Side-chain replacements in a minibinder against a bacterial DUF5659 protein

The binder covered a surface of helices and loops on a bacterial DUF5659 domain-containing protein. This surface combined a hydrophobic patch, rich in leucine, with exposed backbone and several acidic side chains.

Target sequence, possibly one domain of the protein: MNMILQEKDYFKSSDICLCSALCCLGYQIEAFDKQNPSKVIFLIKRDEHLDEIIKLYFAHQLKIEVLAFFNSLKEIKGRIYNI

Starting binder, 94 residues: SRMRKLVKKTVKKLSKEYKLSEETAFIAFAMLENIVKRKLSVDQIAKILITINKVLREEVGEKAQPVFDEIVEVLKKDKPKAIEIAVELMKKLQ

Structure prediction before any mutation:
Amino acid sequence: MNMILQEKDYFKSSDICLCSALCCLGYQIEAFDKQNPSKVIFLIKRDEHLDEIIKLYFAHQLKIEVLAFFNSLKEIKGRIYNI
Amino acid sequence: SRMRKLVKKTVKKLSKEYKLSEETAFIAFAMLENIVKRKLSVDQIAKILITINKVLREEVGEKAQPVFDEIVEVLKKDKPKAIEIAVELMKKLQ
């Protein structure tokens, strides 16, 4: 796959909990950066809402259904191990 | 887009009518916009709808049902078959 992505358009994080929460809201991990195999970095394409959602997450104001979160976390872990 | 504007208008109306918090209205709009603008599977859409429904019920109790129903009707204007399937899947997952 061609990994040429416009870096300024992407949020990068190794925080699997945050990224799992974002996926529950309908965001998608566009790429996994495994240059450091012990610390996978997730790339999520920005839209006009993402940065404010991230602020709400760290302010403990982001509400997500618990089973949806668990399933999102399982899915992301499966993608890490099967790549 | 036309669907993004309709979703925004609907969320704003419902937020005012049912007194949803600013945070709930913002998050609901972001989630609904993702359904409209992204290529999500029906499974992903169902999970989003489950989250929206539970957040609404926690905030406004039984008044969540008419809010949720109106949201579903708006989404059906864009993706009628996909939303119908996602709602059925949501019912099975609960």
């Amino acid at each position: 796959m061609n990994m040429i992505l416009q870096e300024k358009d992407y949020f990068k994080s190794s925080d699997i909990c945050l990224c799992s929460a974002l996926c529950c809201l309908g965001y998608q991990i566009e790429a996994f950066d495994k240059q450091n195999p012990s610390k996978v970095i997730f790339l999520i394409k920005r839209d006009e809402h993402l940065d404010e959602i991230i602020k709400l997450y760290f302010a403990h104001q982001l509400k997500i259904e618990v089973l949806a979160f668990f399933n999102s976390l399982k899915e992301i872990k499966g993608r890490i191990y099967n790549i | 887009s036309r669907m993004r504007k309709l979703v925004k208008k609907t969320v704003k109306k419902l937020s005012k009518e049912y007194k949803l918090s600013e945070e709930t209205a913002f998050i609901a709009f972001a989630m609904l916009e993702n359904i409209v603008k992204r290529k999500l599977s029906v499974d992903q859409i169902a999970k989003i709808l489950i989250t929206i429904n539970k957040v609404l019920r926690e905030e406004v109790g039984e008044k969540a049902q008419p809010v949720f129903d109106e949201i579903v009707e708006v989404l059906k204007k864009d993706k009628p078959k996909a939303i119908e399937i996602a709602v059925e899947l949501m019912k099975k997952l609960q």

All structures were computed, and each effect came from comparing predicted interfaces, with nothing measured.

At the start, the binder's second helix lay across target residues L25, H49, I53, L56 and L62. The following loop met the target's Y27, Q28 and D47, and the third helix reached its L25, G26 and E65. Each design was made from the best one so far, called the template, and was compared with it.

1. The A30R+I50M variant was predicted to leave the binder less able to bind the target. In the template, A30 on the second helix rested against target H49, and I50 on the third against target E65. The variant could not be placed reliably. Arginine may have been too large for the space beside H49, but the two replacements were not tested separately. Neither was kept.

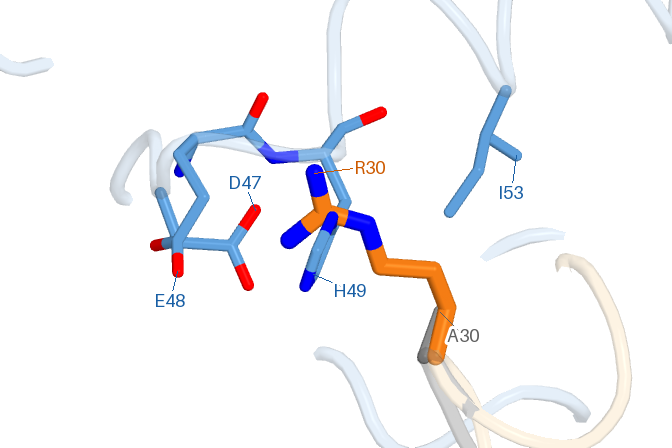
A30R overlaid on the template's pose, with the old side chain in gray, the new one in orange, and target D47, E48, H49 and I53 in blue. Dashes in these pictures mark polar contacts in a single prediction; the text goes by what most predictions agree on, which may be fewer bonds.

2. Following N34I, the target was expected to be bound less well than by the template. N34, on the binder's second helix, had hydrogen-bonded to the backbone of target L25 and lain against G26. An isoleucine side chain cannot form that bond, which probably explained the setback, although the variant's position was uncertain. Asparagine stayed.

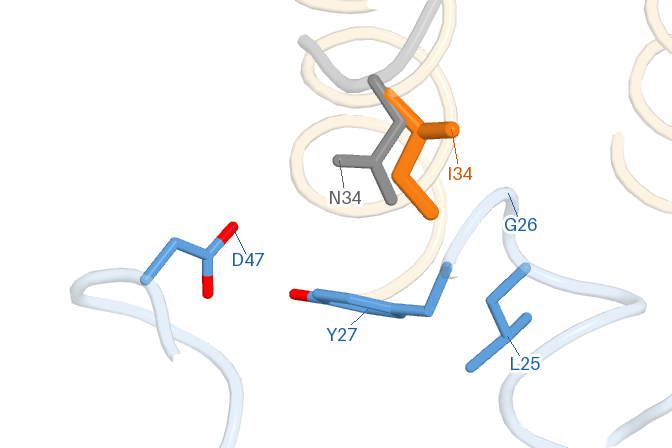
N34I overlaid on the template's pose, near target L25, G26, Y27 and D47.

3. L40Y, when placed in the template, seemed unfavorable to predicted binding. From the loop after the binder's second helix, L40 had leaned on target Q28. No dependable arrangement emerged with tyrosine, whose larger, rigid ring may have fitted poorly against the target's loop. The replacement was dropped.

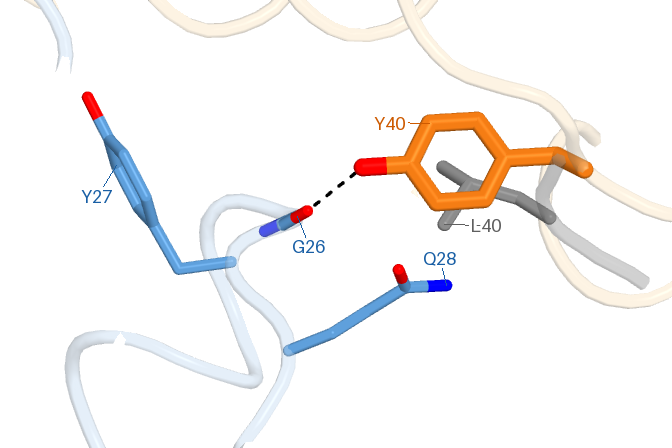
L40Y beside target G26, Y27 and Q28.

4. T51N was predicted to make the binder better able to bind the target. T51, on the third helix, had only grazed target K63, I64, E65 and A68, whereas asparagine formed a hydrogen bond to the backbone of E65. Its amide extends farther than the threonine hydroxyl and presumably brought that backbone within reach. This design became the template.

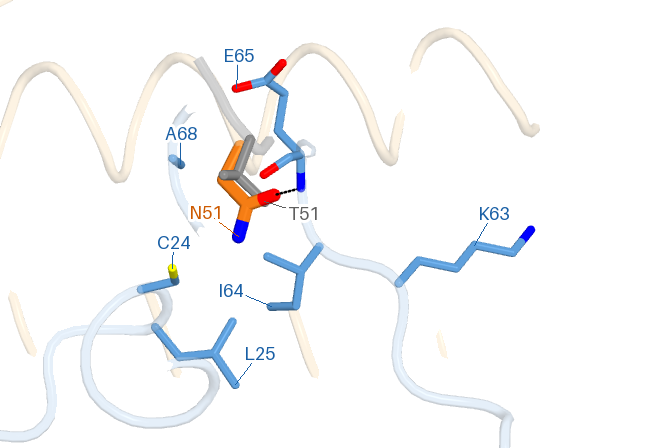
T51N among target C24, K63, I64, E65 and A68.

5. Following K54G, the target was expected to be bound better than by the template. K54, on the binder's third helix, had rested against target E65, and glycine left hardly any contact there. The contacts did not explain the gain, and glycine usually makes a helix less stable. K54G was carried forward alongside T51N.

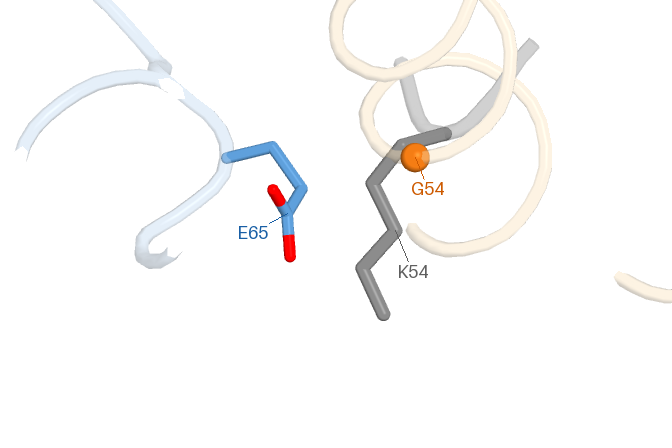
K54G opposite target E65.

6. In the template, M31R appeared strongly unfavorable to modelled binding. M31, on the second helix, had made a hydrophobic contact with target L25, and the variant had no well-defined placement. A long, charged side chain was probably hard to accommodate against this nonpolar part of the target. The template was unchanged.

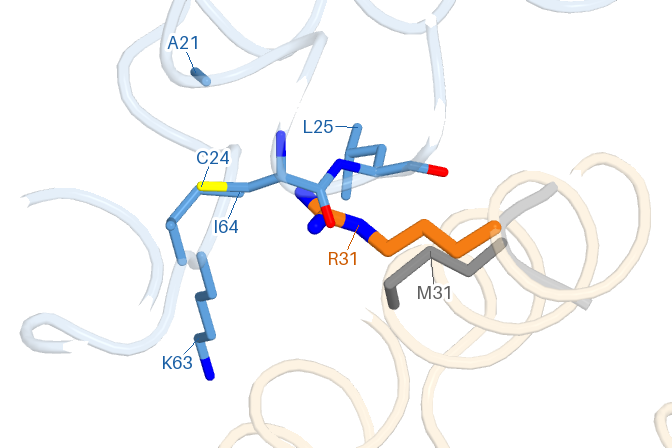
M31R overlaid on the template's pose, near target A21, C24, L25, K63 and I64.

7. The N51D variant was computed to be far less able to bind the target. Binder N51 had hydrogen-bonded to the backbone of target E65 and touched A68; with aspartate, the binding geometry became uncertain. Aspartate has nearly the same shape but lacks the amide's hydrogen-bond donor and would bring negative charge near E65. Either difference could have been responsible, and N51 was retained.

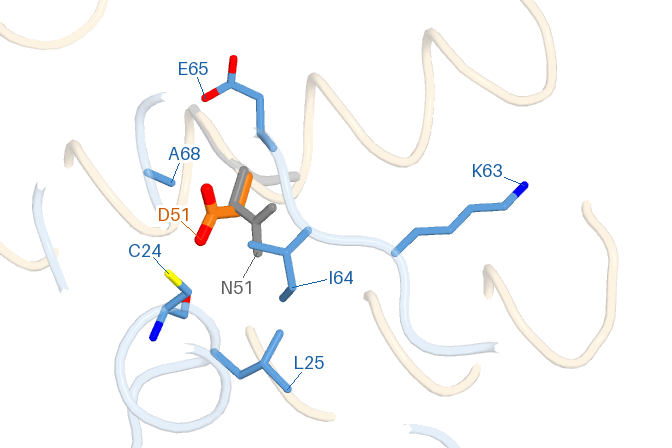
N51D overlaid on the template's pose, near target C24, I64, E65 and A68.

8. After F26Y+E33R, both on the second helix, predicted binding was worse than the template's. Binder E33 had sat close to the like charges of target D47 and E48. Arginine formed a salt bridge with D47 and kept the hydrogen bond to target H49, but binder K37 lost its own bridge to D47. At position 26, tyrosine added a hydrogen bond to H49 and gave up phenylalanine's contact with target L56. Either loss might have outweighed the gains, and the pair was discarded.

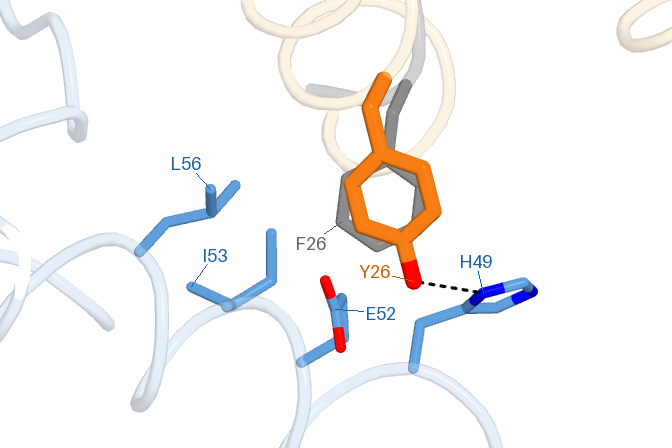
F26Y beside target H49, E52, I53 and L56.

9. I48Y+L93I, when placed in the template, seemed highly unfavorable to predicted binding. I48, on the third helix, had lain against target G26, while L93, on the fifth, had no consistent contact with the target. The variant gave no trustworthy complex. Crowding by tyrosine was a plausible cause, though an effect of L93I on the binder's fold could not be excluded. Neither replacement was adopted.

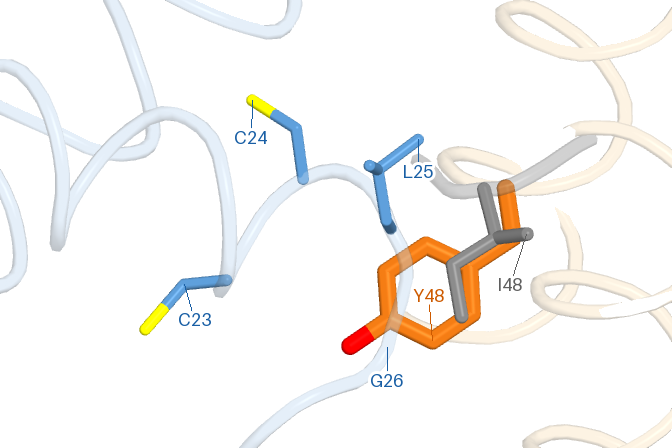
I48Y near target C23, C24, L25 and G26.

10. N34D was predicted to leave the binder far less able to bind the target. Binder N34 had still been bonded to the backbone of target L25, and the variant could not be positioned with confidence. Both isoleucine and the similarly shaped aspartate had now fared worse here, suggesting that the site required a neutral hydrogen-bond donor. N34 remained.

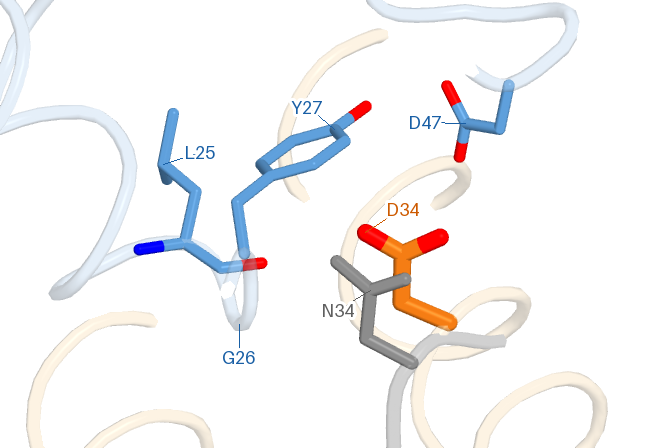
N34D near target L25, G26, Y27 and D47.

11. Following M31S, the target was expected to be bound far better than by the template. Serine only brushed target L25, where methionine had rested, and binder I27 lost contact with target L56. On the third helix, however, K47 gained contacts with target A68 and S72, including a hydrogen bond to S72. The smaller side chain may have let the binder settle differently, a reading consistent with the poor showing of bulky arginine at position 31. M31S joined the template.

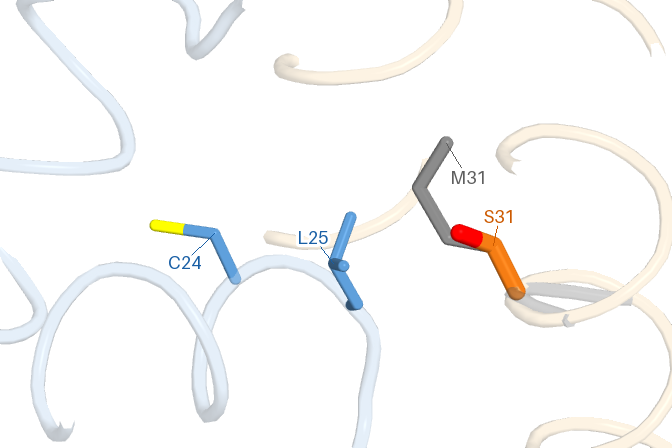
M31S beside target C24 and L25.

12. Q44L appeared unfavorable to modelled binding in this template. Q44, on the third helix, had scarcely reached target Q28, and leucine made only glancing contact with target C23 and Q28. Elsewhere, binder R38 and L40 lost their contacts with target Y27 and Q28, respectively, and binder K47 lost its hydrogen bond to target S72. The cost thus seemed to arise from a disturbance of neighboring interactions. Glutamine was kept.

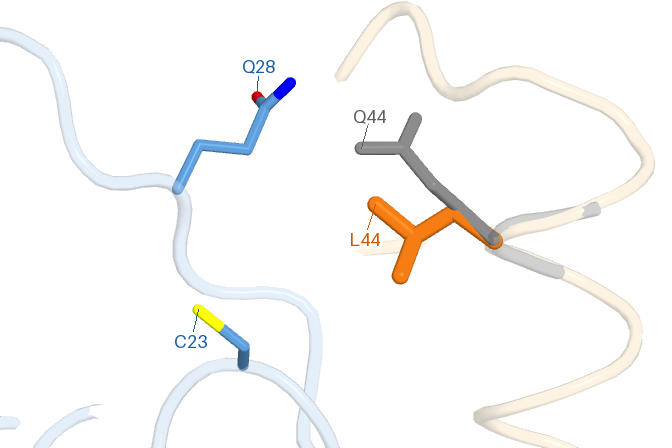
Q44L near target C23 and Q28.

13. The R4K+K47N variant was computed to be better able to bind the target. On the first helix, K4 preserved arginine's salt bridge with target E48. On the third, N47 gave up lysine's bridge to target E75, kept its interactions with A68 and S72, and added hydrogen bonds to N71 and the A68 backbone. Binder I50 also met A68, and binder K39 gained a backbone hydrogen bond with target Q28. Against this, binder V55 left target K63, and binder E33 approached the like charge of target D47. The bonds around N47 offered a plausible explanation, but neither replacement was tested alone. Both were carried forward.

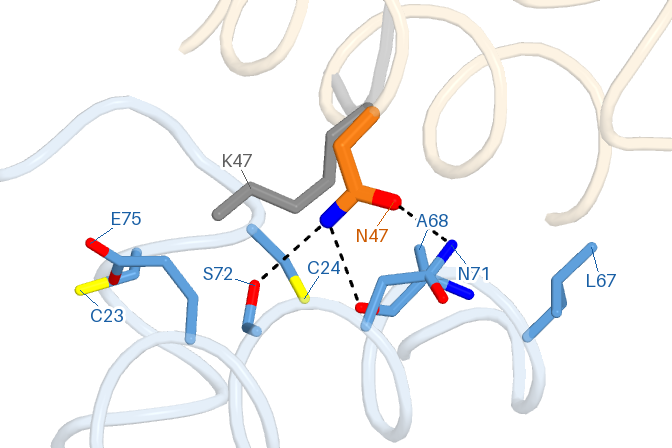
K47N among target A68, N71, S72 and E75.

14. Following I48V, the target was expected to be bound about as well as by the template. Valine, one carbon smaller, stayed against target L25 but no longer reached G26. Binder N34 and K37 picked up contacts with target Y27 and D47, respectively, and binder R38 hydrogen-bonded to the backbone of target K45. These changes apparently balanced out, and the template kept I48.

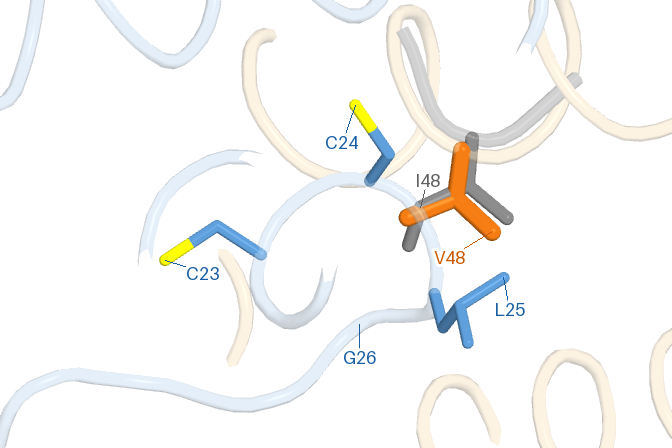
I48V near target C23, C24, L25 and G26.

15. E58D, when placed in the template, seemed largely inconsequential for predicted binding. From the third helix, either acidic side chain formed a salt bridge with target K63, so its length appeared to matter little. Binder K37 lost a bridge to target E48 without an evident net cost. E58 stayed.

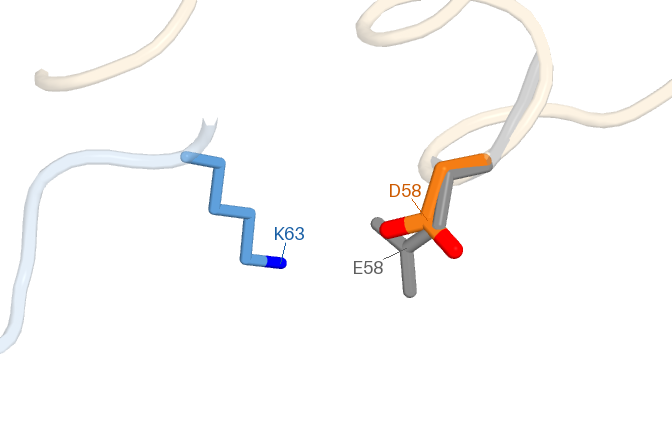
E58D opposite target K63.

16. N47D was predicted to leave the binder less able to bind the target. Aspartate retained the hydrogen bond to target N71, but lost those to S72 and the A68 backbone, along with the packing against A68. A backbone carbonyl needs a donor as its partner, so removing the amide probably undid this network. The replacement was not kept.

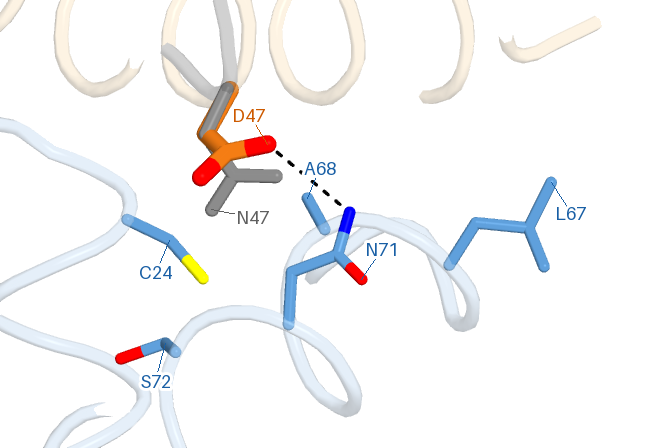
N47D among target C24, L67, A68, N71 and S72.

The best overall was design 13, which carried R4K+M31S+K47N+T51N+K54G and was predicted to bind far better than the starting binder.

Final sequence: SRMKKLVKKTVKKLSKEYKLSEETAFIAFASLENIVKRKLSVDQIANILININGVLREEVGEKAQPVFDEIVEVLKKDKPKAIEIAVELMKKLQ

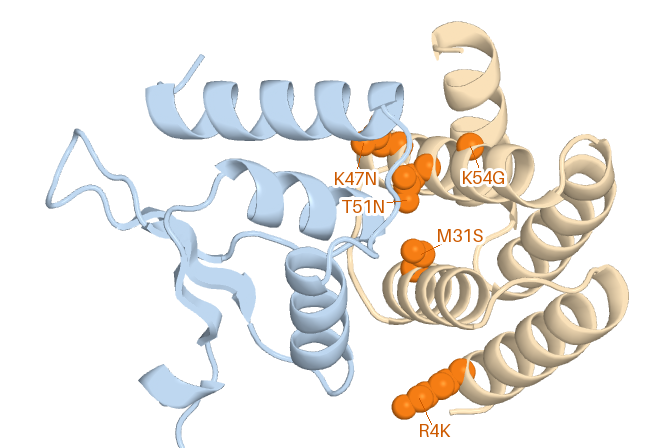
The final complex, with the target in pale blue, the binder in pale orange, and side chains that differ from the start as orange spheres.

Against this target, the predictions favored asparagine at binder positions 34, 47 and 51, where it bonded to the backbone of target L25, A68 and E65, respectively. Aspartate was worse at all three, especially 34 and 51. They also favored a small side chain at binder position 31, where serine far outperformed methionine, and glycine over lysine at 54, for reasons that remained unclear.

The modelled hydrophobic contact rested on binder F26, I27, F29 and A30, spread over target L25, H49, I53, L56 and L62. Binder position 48 accepted either isoleucine or valine beside target L25. Around these contacts, the binder's basic K4, K37 and R38 faced the target's D47 and E48, while either acid at binder position 58 paired with target K63.

The predictions argued against arginine at binder position 31, isoleucine at 34, tyrosine at 40 and leucine at 44. A30R+I50M, F26Y+E33R and I48Y+L93I were also disfavored, though judged only as pairs. Overall, they favored compact side chains at close contacts and neutral amides facing the target's exposed backbone.